Biochemist: The target is a serine-threonine protein kinase from Bifidobacterium: MFTGADDDVTIRVWGANNVNADTPSSALDAYCAKHDVSYRSLGENSFVATWEESGTIVYVRELVSDGVVRAVWIECPSSASDRGNAIVEQVVPTFKALG

The starting binder is a nanobody, numbered sequentially rather than by an antibody scheme: QVQLQESGGGLVQAGGSLRLSCAASGFTVSSYVMGWYRQAPGKEREFVAAIGGFGLTNYADSVKGRFTISRDNAKNTVYLQMNSLKPEDTAVYYCAAARFMIPNRPSYWGQGTQVTVSS

Computed backbone of the complex, before any changes:
């Protein structure tokens, strides 16, 4: 079996009930309180946040609705940012509000 | 070959409006964080606005409420609508494209378009 994927890149995908009644803005604020978020963007039903801490780059996107939060988290060493970005490009465009 | 070509700059009176365009070739704008930066004479280049995947936006505090970034995927073009312009907005405006993982470190830059706001 052959793979072109770099095993330095970690992908986490999860879903959870929105028990805290978060909006996209309040959920984003929680990341900003815990991390030195270097880039954030906000929309009606989702956000993206990125940061770089201790040589690790993290990209997170959350879809936040009244009942459910769904998230994709991608992280890699700063030295592997090209490989991490390739994974983001493959995964995140398929990650829609209902898909 | 990646190219970013800005247009729409010019001279405008304070309080006026301009719309900048950035036509991209060699990549799809929806696959990048597209941004606008500006550089006034004698100052460092500064962030103005960005639009990322899914249409999510980010603005510098100095332009919030006055500037709007938007994207037309069919034309592979990004726009910056600038309203309520002030003399302090005078600068060369640059379109930039960044990877999603490192959105504040653009990989590609346009050549810039001059915006001059007279009092």
């Amino acid at each position: 079996m052959f793979t072109g994927a770099d095993d330095d890149v970690t992908i986490r995908v999860w879903g959870a009930n929105n028990v805290n009644a978060d909006t996209p803005s309040s959920a984003l604020d929680a990341y900003c309180a815990k991390h030195d978020v270097s880039y954030r963007s906000l929309g009606e039903n989702s956000f993206v946040a990125t940061w770089e801490e201790s040589g690790t780059i993290v990209y997170v996107r959350e879809l936040v609705s009244d009942g459910v939060v769904r998230a994709v988290w991608i992280e890699c060493p700063s030295s592997a940012s090209d490989r991490g970005n390739a994974i983001v490009e493959q995964v995140v465009p398929t990650f829609k509000a209902l898909g | 070959q990646v190219q970013l070509q800005e247009s729409g700059g010019g001279l405008v009176q304070a309080g006026g409006s301009l719309r900048l365009s950035c036509a991209a070739s060699g990549f799809t704008v929806s696959s990048y964080v597209m941004g606008w930066y500006r550089q006034a004479p004698g100052k460092e280049r500064e962030f103005v606005a960005a639009i990322g995947g899914f249409g999510l936006t980010n603005y510098a505090d100095s332009v919030k409420g006055r500037f709007t970034i938007s994207r037309d995927n069919a034309k592979n073009t990004v726009y910056l609508q600038m309203n309520s312009l002030k003399p302090e907005d005078t600068a060369v405006y640059y379109c930039a494209a960044a990877r999603f993982m490192i959105p504040n470190r653009p990989s590609y830059w346009g050549q810039g378009t001059q915006v001059t706001v007279s009092s």

Where does it sit?

Structural biologist: All the structures and outcomes here come from prediction, not experiment. The site spans a sheet and a neighbouring helix. The binder's V33, in CDR1, rests on target Y39. CDR2 lies along the strand carrying target S41 and L42, and CDR3 reaches between the sheet and the helix carrying target N85.

Biochemist: Does the mutation I102Y make the nanobody a weaker predicted binder?

Structural biologist: Yes, weaker. This CDR3 isoleucine only grazes target I57 and S81, whereas tyrosine packs against both. Contacts also appear elsewhere, so they don't explain the loss. The starting design remains our baseline.

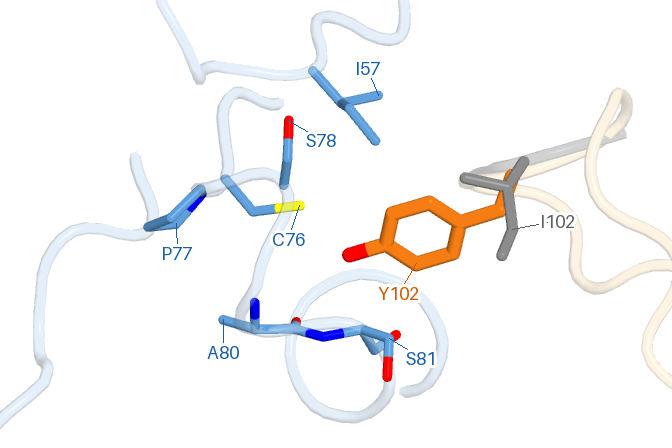
I102Y, with the old side chain gray, the new one orange, and target residues including I57 and S81 blue. Here and below, any dashes link polar atoms that lie close in one sampled model; the text follows the consensus of the predictions, so the two can differ.

Biochemist: So if I introduce G52S and L56Y, does predicted binding go down?

Structural biologist: Yes, it drops sharply. In CDR2, G52 brushes target Y39, and L56 nestles against target S41, L42, F47 and V48. The candidate can't be placed reliably. Both replacements are larger, so crowding is plausible, but either could be responsible.

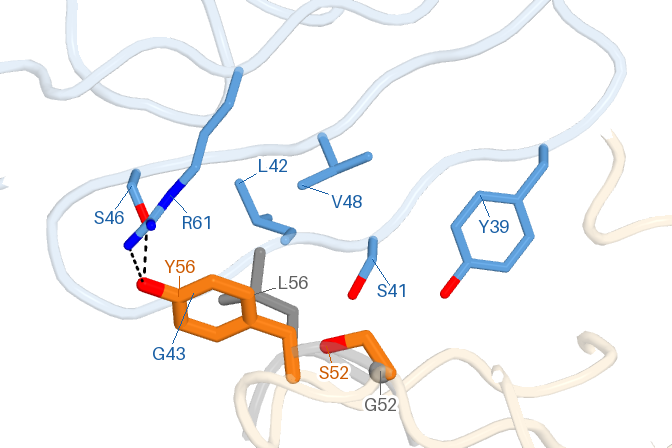
G52S and L56Y beside target Y39, S41, L42 and V48.

Biochemist: Tell me whether predicted binding rises after T57H and N58Q.

Structural biologist: No, it falls a long way. The binder's T57 lightly touches target S41 and L42, and its N58 skims target Y39 and R40. Longer side chains may fit this strand poorly, though there is no dependable complex to inspect.

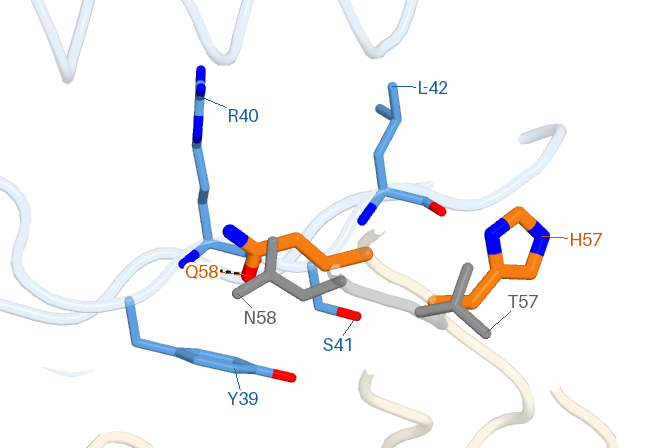
T57H and N58Q along target Y39, R40, S41 and L42.

Biochemist: What happens if we go with L56V and N58R?

Structural biologist: Predicted binding gets much weaker. Valine shortens the side chain lying on target L42 and F47, while arginine brings bulk and positive charge near target R40. Either might hurt, but the candidate's placement is too uncertain to tell.

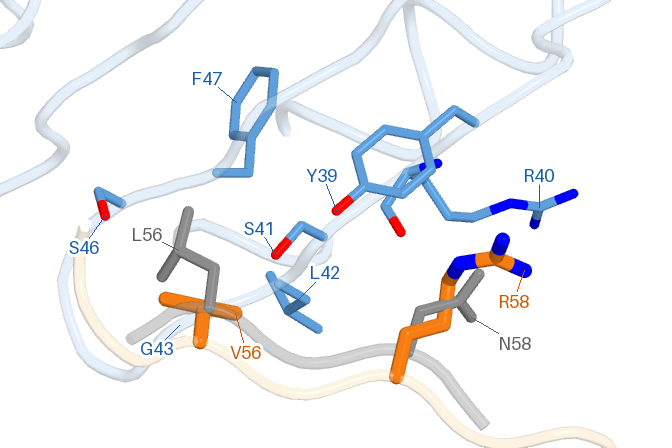
L56V and N58R near target R40, S41, L42 and F47.

Biochemist: Do L56I and R105K weaken the modelled binding?

Structural biologist: Yes, greatly. In the baseline, R105 in CDR3 forms a salt bridge with target E52. Lysine keeps the charge with less reach, and isoleucine moves leucine's branch toward the backbone. Both look conservative, yet no convincing pose emerges, suggesting that shape matters at one or both positions.

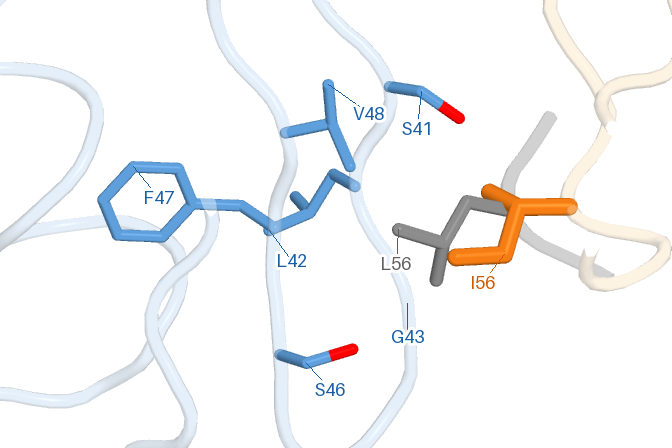
L56I among target S41, L42, F47 and V48.

Biochemist: If I introduce F100E, does computed binding go down?

Structural biologist: No, it holds about steady. This CDR3 residue loses its packing on target V88 but keeps its backbone hydrogen bond to target N85, which needs no aromatic ring. The binder's N58 also settles against target Y39. The baseline is unchanged.

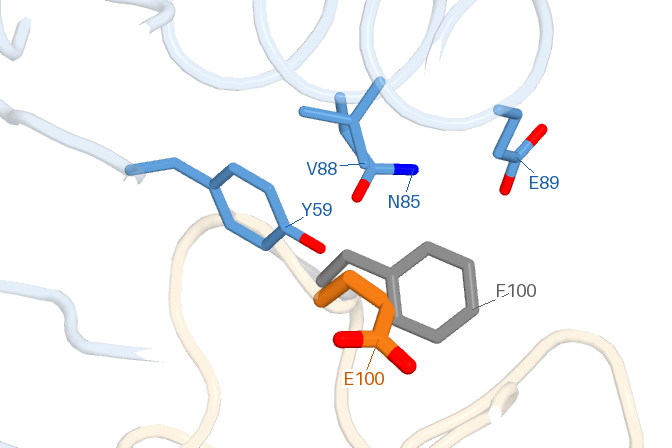
F100E near target Y59, N85, V88 and E89.

Biochemist: Does predicted binding rise after N58S and F100E together?

Structural biologist: Yes, it rises, and both enter the baseline. Where asparagine made only glancing contact, S58 fits against target Y39 and S41 and hydrogen-bonds to the backbone of target R40. E100 keeps its bond to target N85, packs against target Y59 and V88, and hydrogen-bonds to that tyrosine. Since F100E alone is neutral, serine seems to make the difference, at least alongside glutamate, perhaps because its short side chain lets the loop approach the strand.

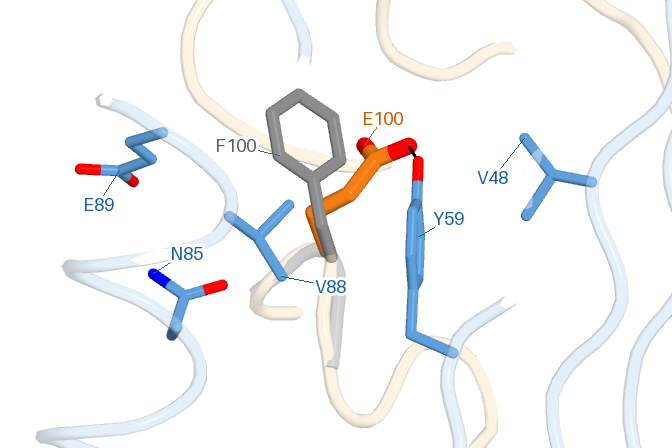
F100E with target V48, Y59, N85 and V88.

Biochemist: What happens with R99S and M101F?

Structural biologist: Binding is predicted to get far weaker. In CDR3, position 99 trades packing on target N85 for a hydrogen bond. F101 occupies methionine's pocket, lined by target I57, Y59, I74 and V88, but binder positions 100 and 101 both lose their backbone bonds to N85. The rigid ring may displace the loop, although neither mutation is tested alone.

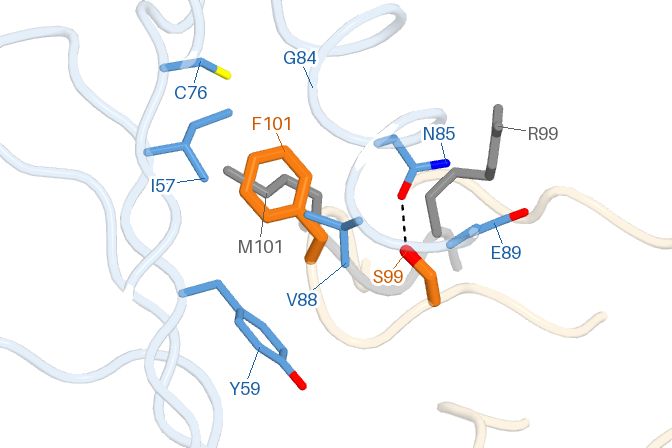
R99S and M101F with target I57, Y59, N85 and V88.

Biochemist: Does V29I make it a weaker binder in the prediction?

Structural biologist: No, a stronger one, so I29 joins the baseline. Neither side chain at this CDR1 position makes lasting contact with the target, so the contacts offer no explanation. The extra carbon might improve packing within the nanobody.

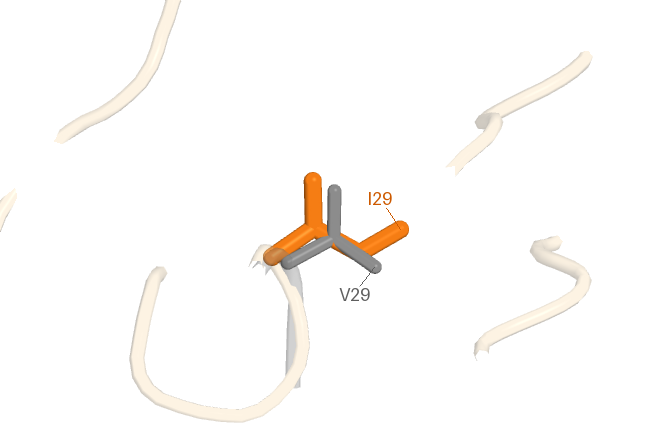
V29I, with no target residue close enough to be drawn.

Biochemist: So if I introduce F54H and T57H, does modelled binding go down?

Structural biologist: Yes, steeply. F54 in CDR2 lies against target R61, V92 and P93, while histidine there merely grazes R61. Position 57 keeps its backbone-to-backbone bond with target L42. That points to lost hydrophobic packing at 54, without clearing H57.

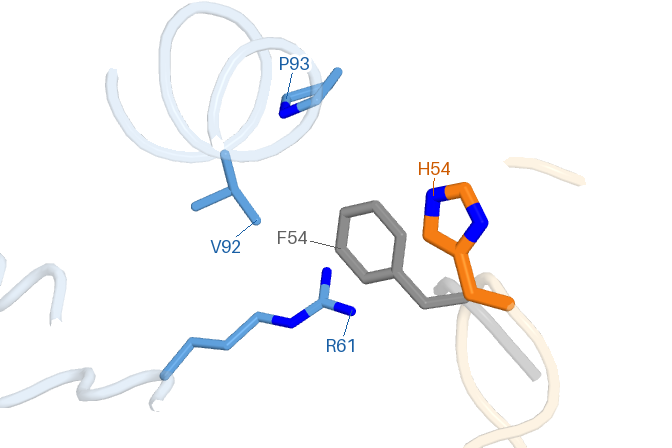
F54H beside target R61, V92 and P93.

Biochemist: Tell me whether computed binding rises after E100Y.

Structural biologist: No, it falls. Tyrosine retains the backbone bond to target N85 and adds packing on target V88, which E100 lacks in the current baseline. However, the binder's I102 loses its packing on target S81, so accommodating the ring may shift the loop.

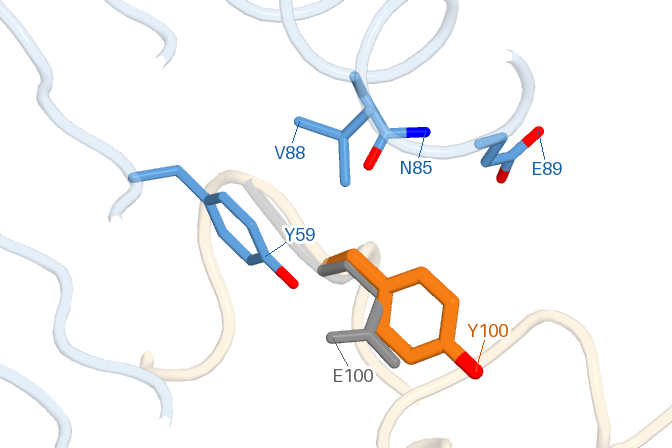
E100Y near target Y59, N85 and V88.

Biochemist: What happens if we go with A50Y and S58T?

Structural biologist: Predicted binding gets much weaker. Position 50 in CDR2 still touches target Y39. T58 keeps the bond to target R40 but loses serine's packing on target Y39 and S41. The binder's L56 and T57 also lose their hold on target L42, as though the added bulk pries CDR2 from the strand.

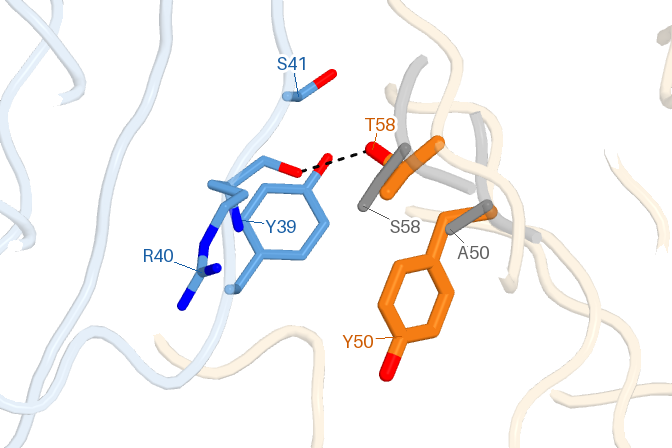
A50Y and S58T beside target Y39, R40 and S41.

Biochemist: Do S58L and I102L make it a weaker predicted binder?

Structural biologist: Yes, far weaker. L58 still touches target Y39 but, lacking a hydroxyl, gives up the bond to target R40. L102 packs against target I57 and S81 as isoleucine does, while the binder's E100 loses its backbone bond to target N85. The missing bonds in both loops may contribute.

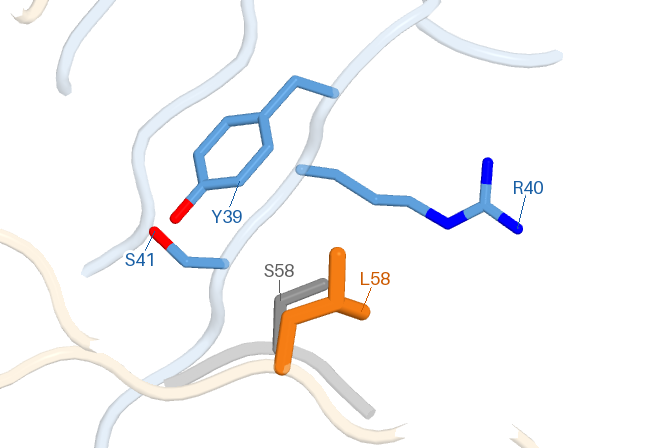
S58L against target Y39, R40 and S41.

Biochemist: If I introduce L56A and P103V, does computed binding go down?

Structural biologist: Yes, it drops heavily. Of leucine's contacts, alanine keeps only target S41. P103 in CDR3 rests on target Y39 and T50, but valine reaches only Y39, and the binder's A50 and S58 lose their packing on that tyrosine. New contacts by the binder's E100 and M101 apparently can't compensate.

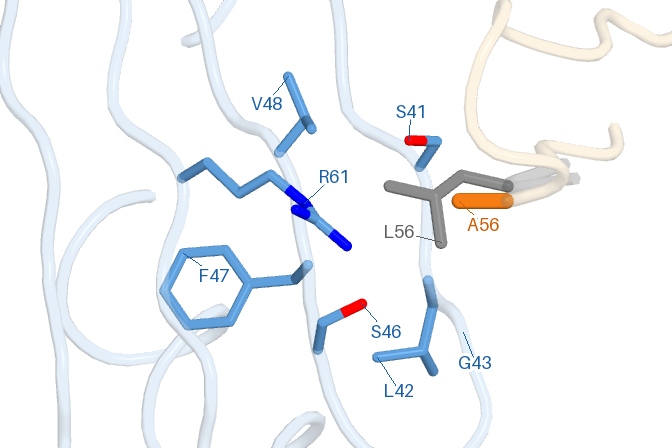
L56A with target S41, L42, F47 and V48.

Biochemist: Does predicted binding rise after R99K and P103M?

Structural biologist: No, it falls sharply. The baseline's R99 lies against target N85 and forms a salt bridge with target E89, and P103 covers target Y39 and T50. Losing arginine's reach or proline's rigidity could unsettle CDR3, but the candidate has no trustworthy pose to confirm that.

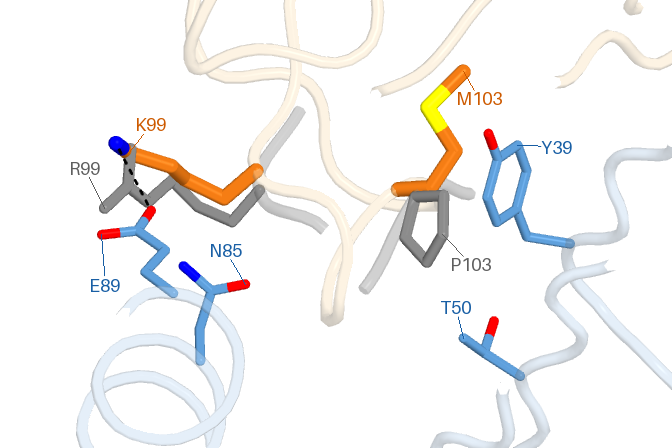
R99K and P103M near target Y39, T50, N85 and E89.

Biochemist: What happens with E100N and P103H?

Structural biologist: Modelled binding gets far weaker. In the baseline, these positions supply a backbone bond to target N85 and packing on target Y39 and T50, and the new contacts can't be read with confidence. Proline's compact ring may be important, though it is always replaced alongside another mutation.

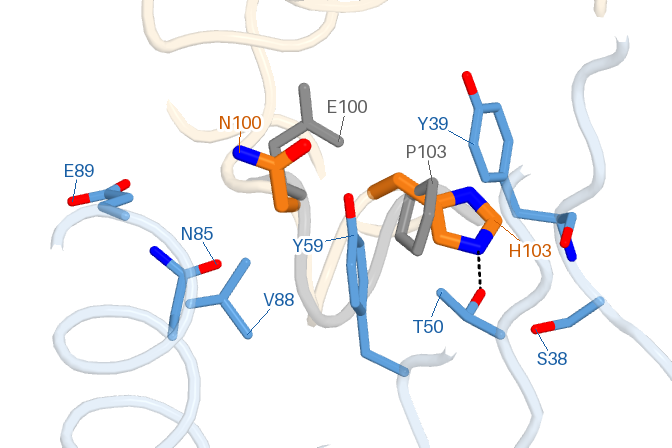
E100N and P103H near target Y39, T50, Y59 and N85.

Biochemist: Do L56F and S58R weaken the predicted binding?

Structural biologist: Yes, severely. They replace the leucine lying on target L42 and F47 and the serine bonded to target R40. No reliable arrangement emerges, perhaps because this strand leaves little room for larger side chains.

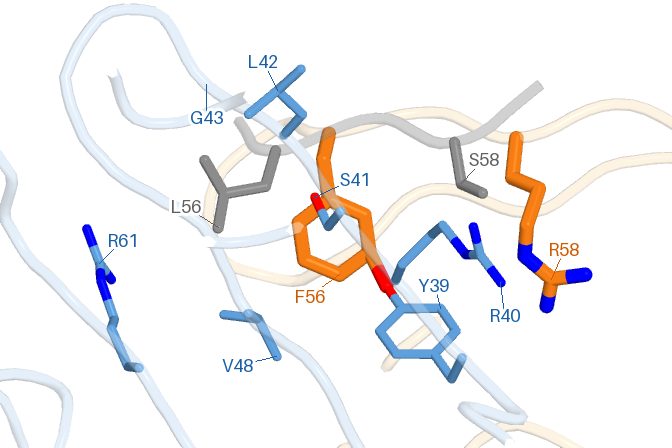
L56F and S58R along target Y39, R40, S41 and L42.

Biochemist: So if I introduce L56T and I102T, does modelled binding go down?

Structural biologist: No, it goes up, and both join the baseline. T56 gives up target V48 but hydrogen-bonds to target S41, keeping L42 and F47 and adding G43 and S46. T102 exchanges packing on target I57 and S81 for a hydrogen bond to target N85. The binder's T57 gains a bond to the backbone of target L42, and its R99 a salt bridge with target D82. Small hydroxyl side chains seem to suit these partly polar surfaces.

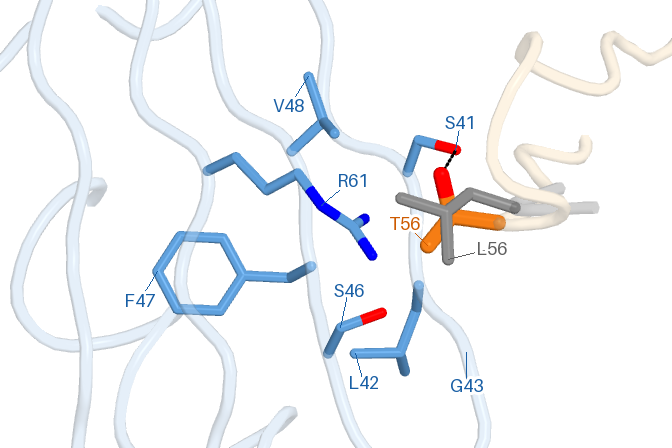
L56T among target S41, L42, G43, S46 and F47.

Biochemist: Tell me whether predicted binding rises after T102I.

Structural biologist: No, it falls, so T102 stays. Isoleucine loses the bond to target N85 and only brushes target I57 and S81, while the binder's M101 loses its packing on target V88. This isolates a benefit from threonine at 102, plausibly through its hydroxyl.

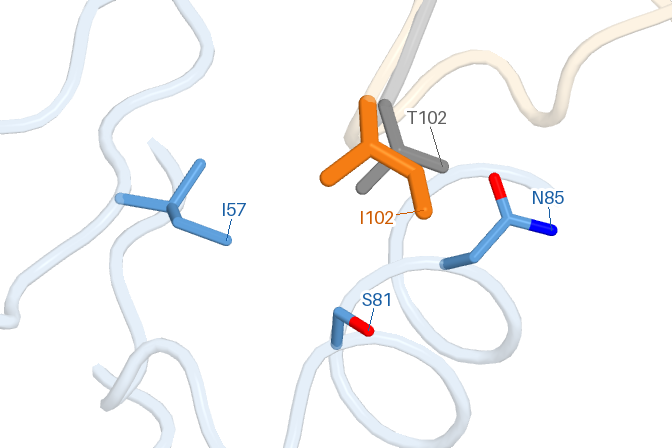
T102I beside target I57, S81 and N85.

Biochemist: Which candidate comes out best overall?

Structural biologist: The one carrying V29I, L56T, N58S, F100E and I102T. It is predicted to bind far better than the start, with a confidently modelled interface. Its sequence is: QVQLQESGGGLVQAGGSLRLSCAASGFTISSYVMGWYRQAPGKEREFVAAIGGFGTTSYADSVKGRFTISRDNAKNTVYLQMNSLKPEDTAVYYCAAAREMTPNRPSYWGQGTQVTVSS

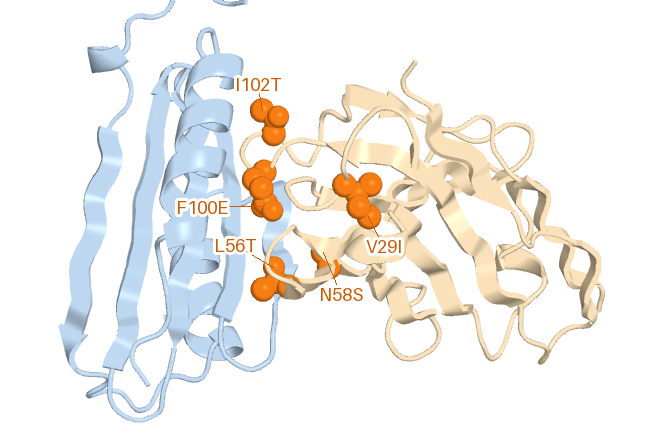
The whole final complex, with the target pale blue, the binder pale orange, and side chains that differ from the start as orange spheres.

Biochemist: What does this target want from a binder?

Structural biologist: Along the target strand from Y39 to L42, the predictions favor small hydrogen-bonding side chains: threonine at binder positions 56 and 57, and serine at 58. Nonpolar packing flanks them, with V33 on target Y39 and F54 on target R61, V92 and P93. Away from the interface, they prefer isoleucine at 29.

In CDR3, they favor a flexible methionine at 101 in the hydrophobic pocket, with target N85 held by the backbone of 100 and 101 and by threonine at 102. Glutamate serves at 100, where tyrosine does worse. The binder's P103 covers target Y39 and T50, its R99 pairs with target D82 and E89, and its R105 with target E52.

They disfavor added bulk in CDR2, changes that cost the hydrogen bonds to target N85, and replacing F54, M101, P103 or those arginines. Most of those warnings come from paired mutations, so they apply more firmly to the combinations than to any single residue.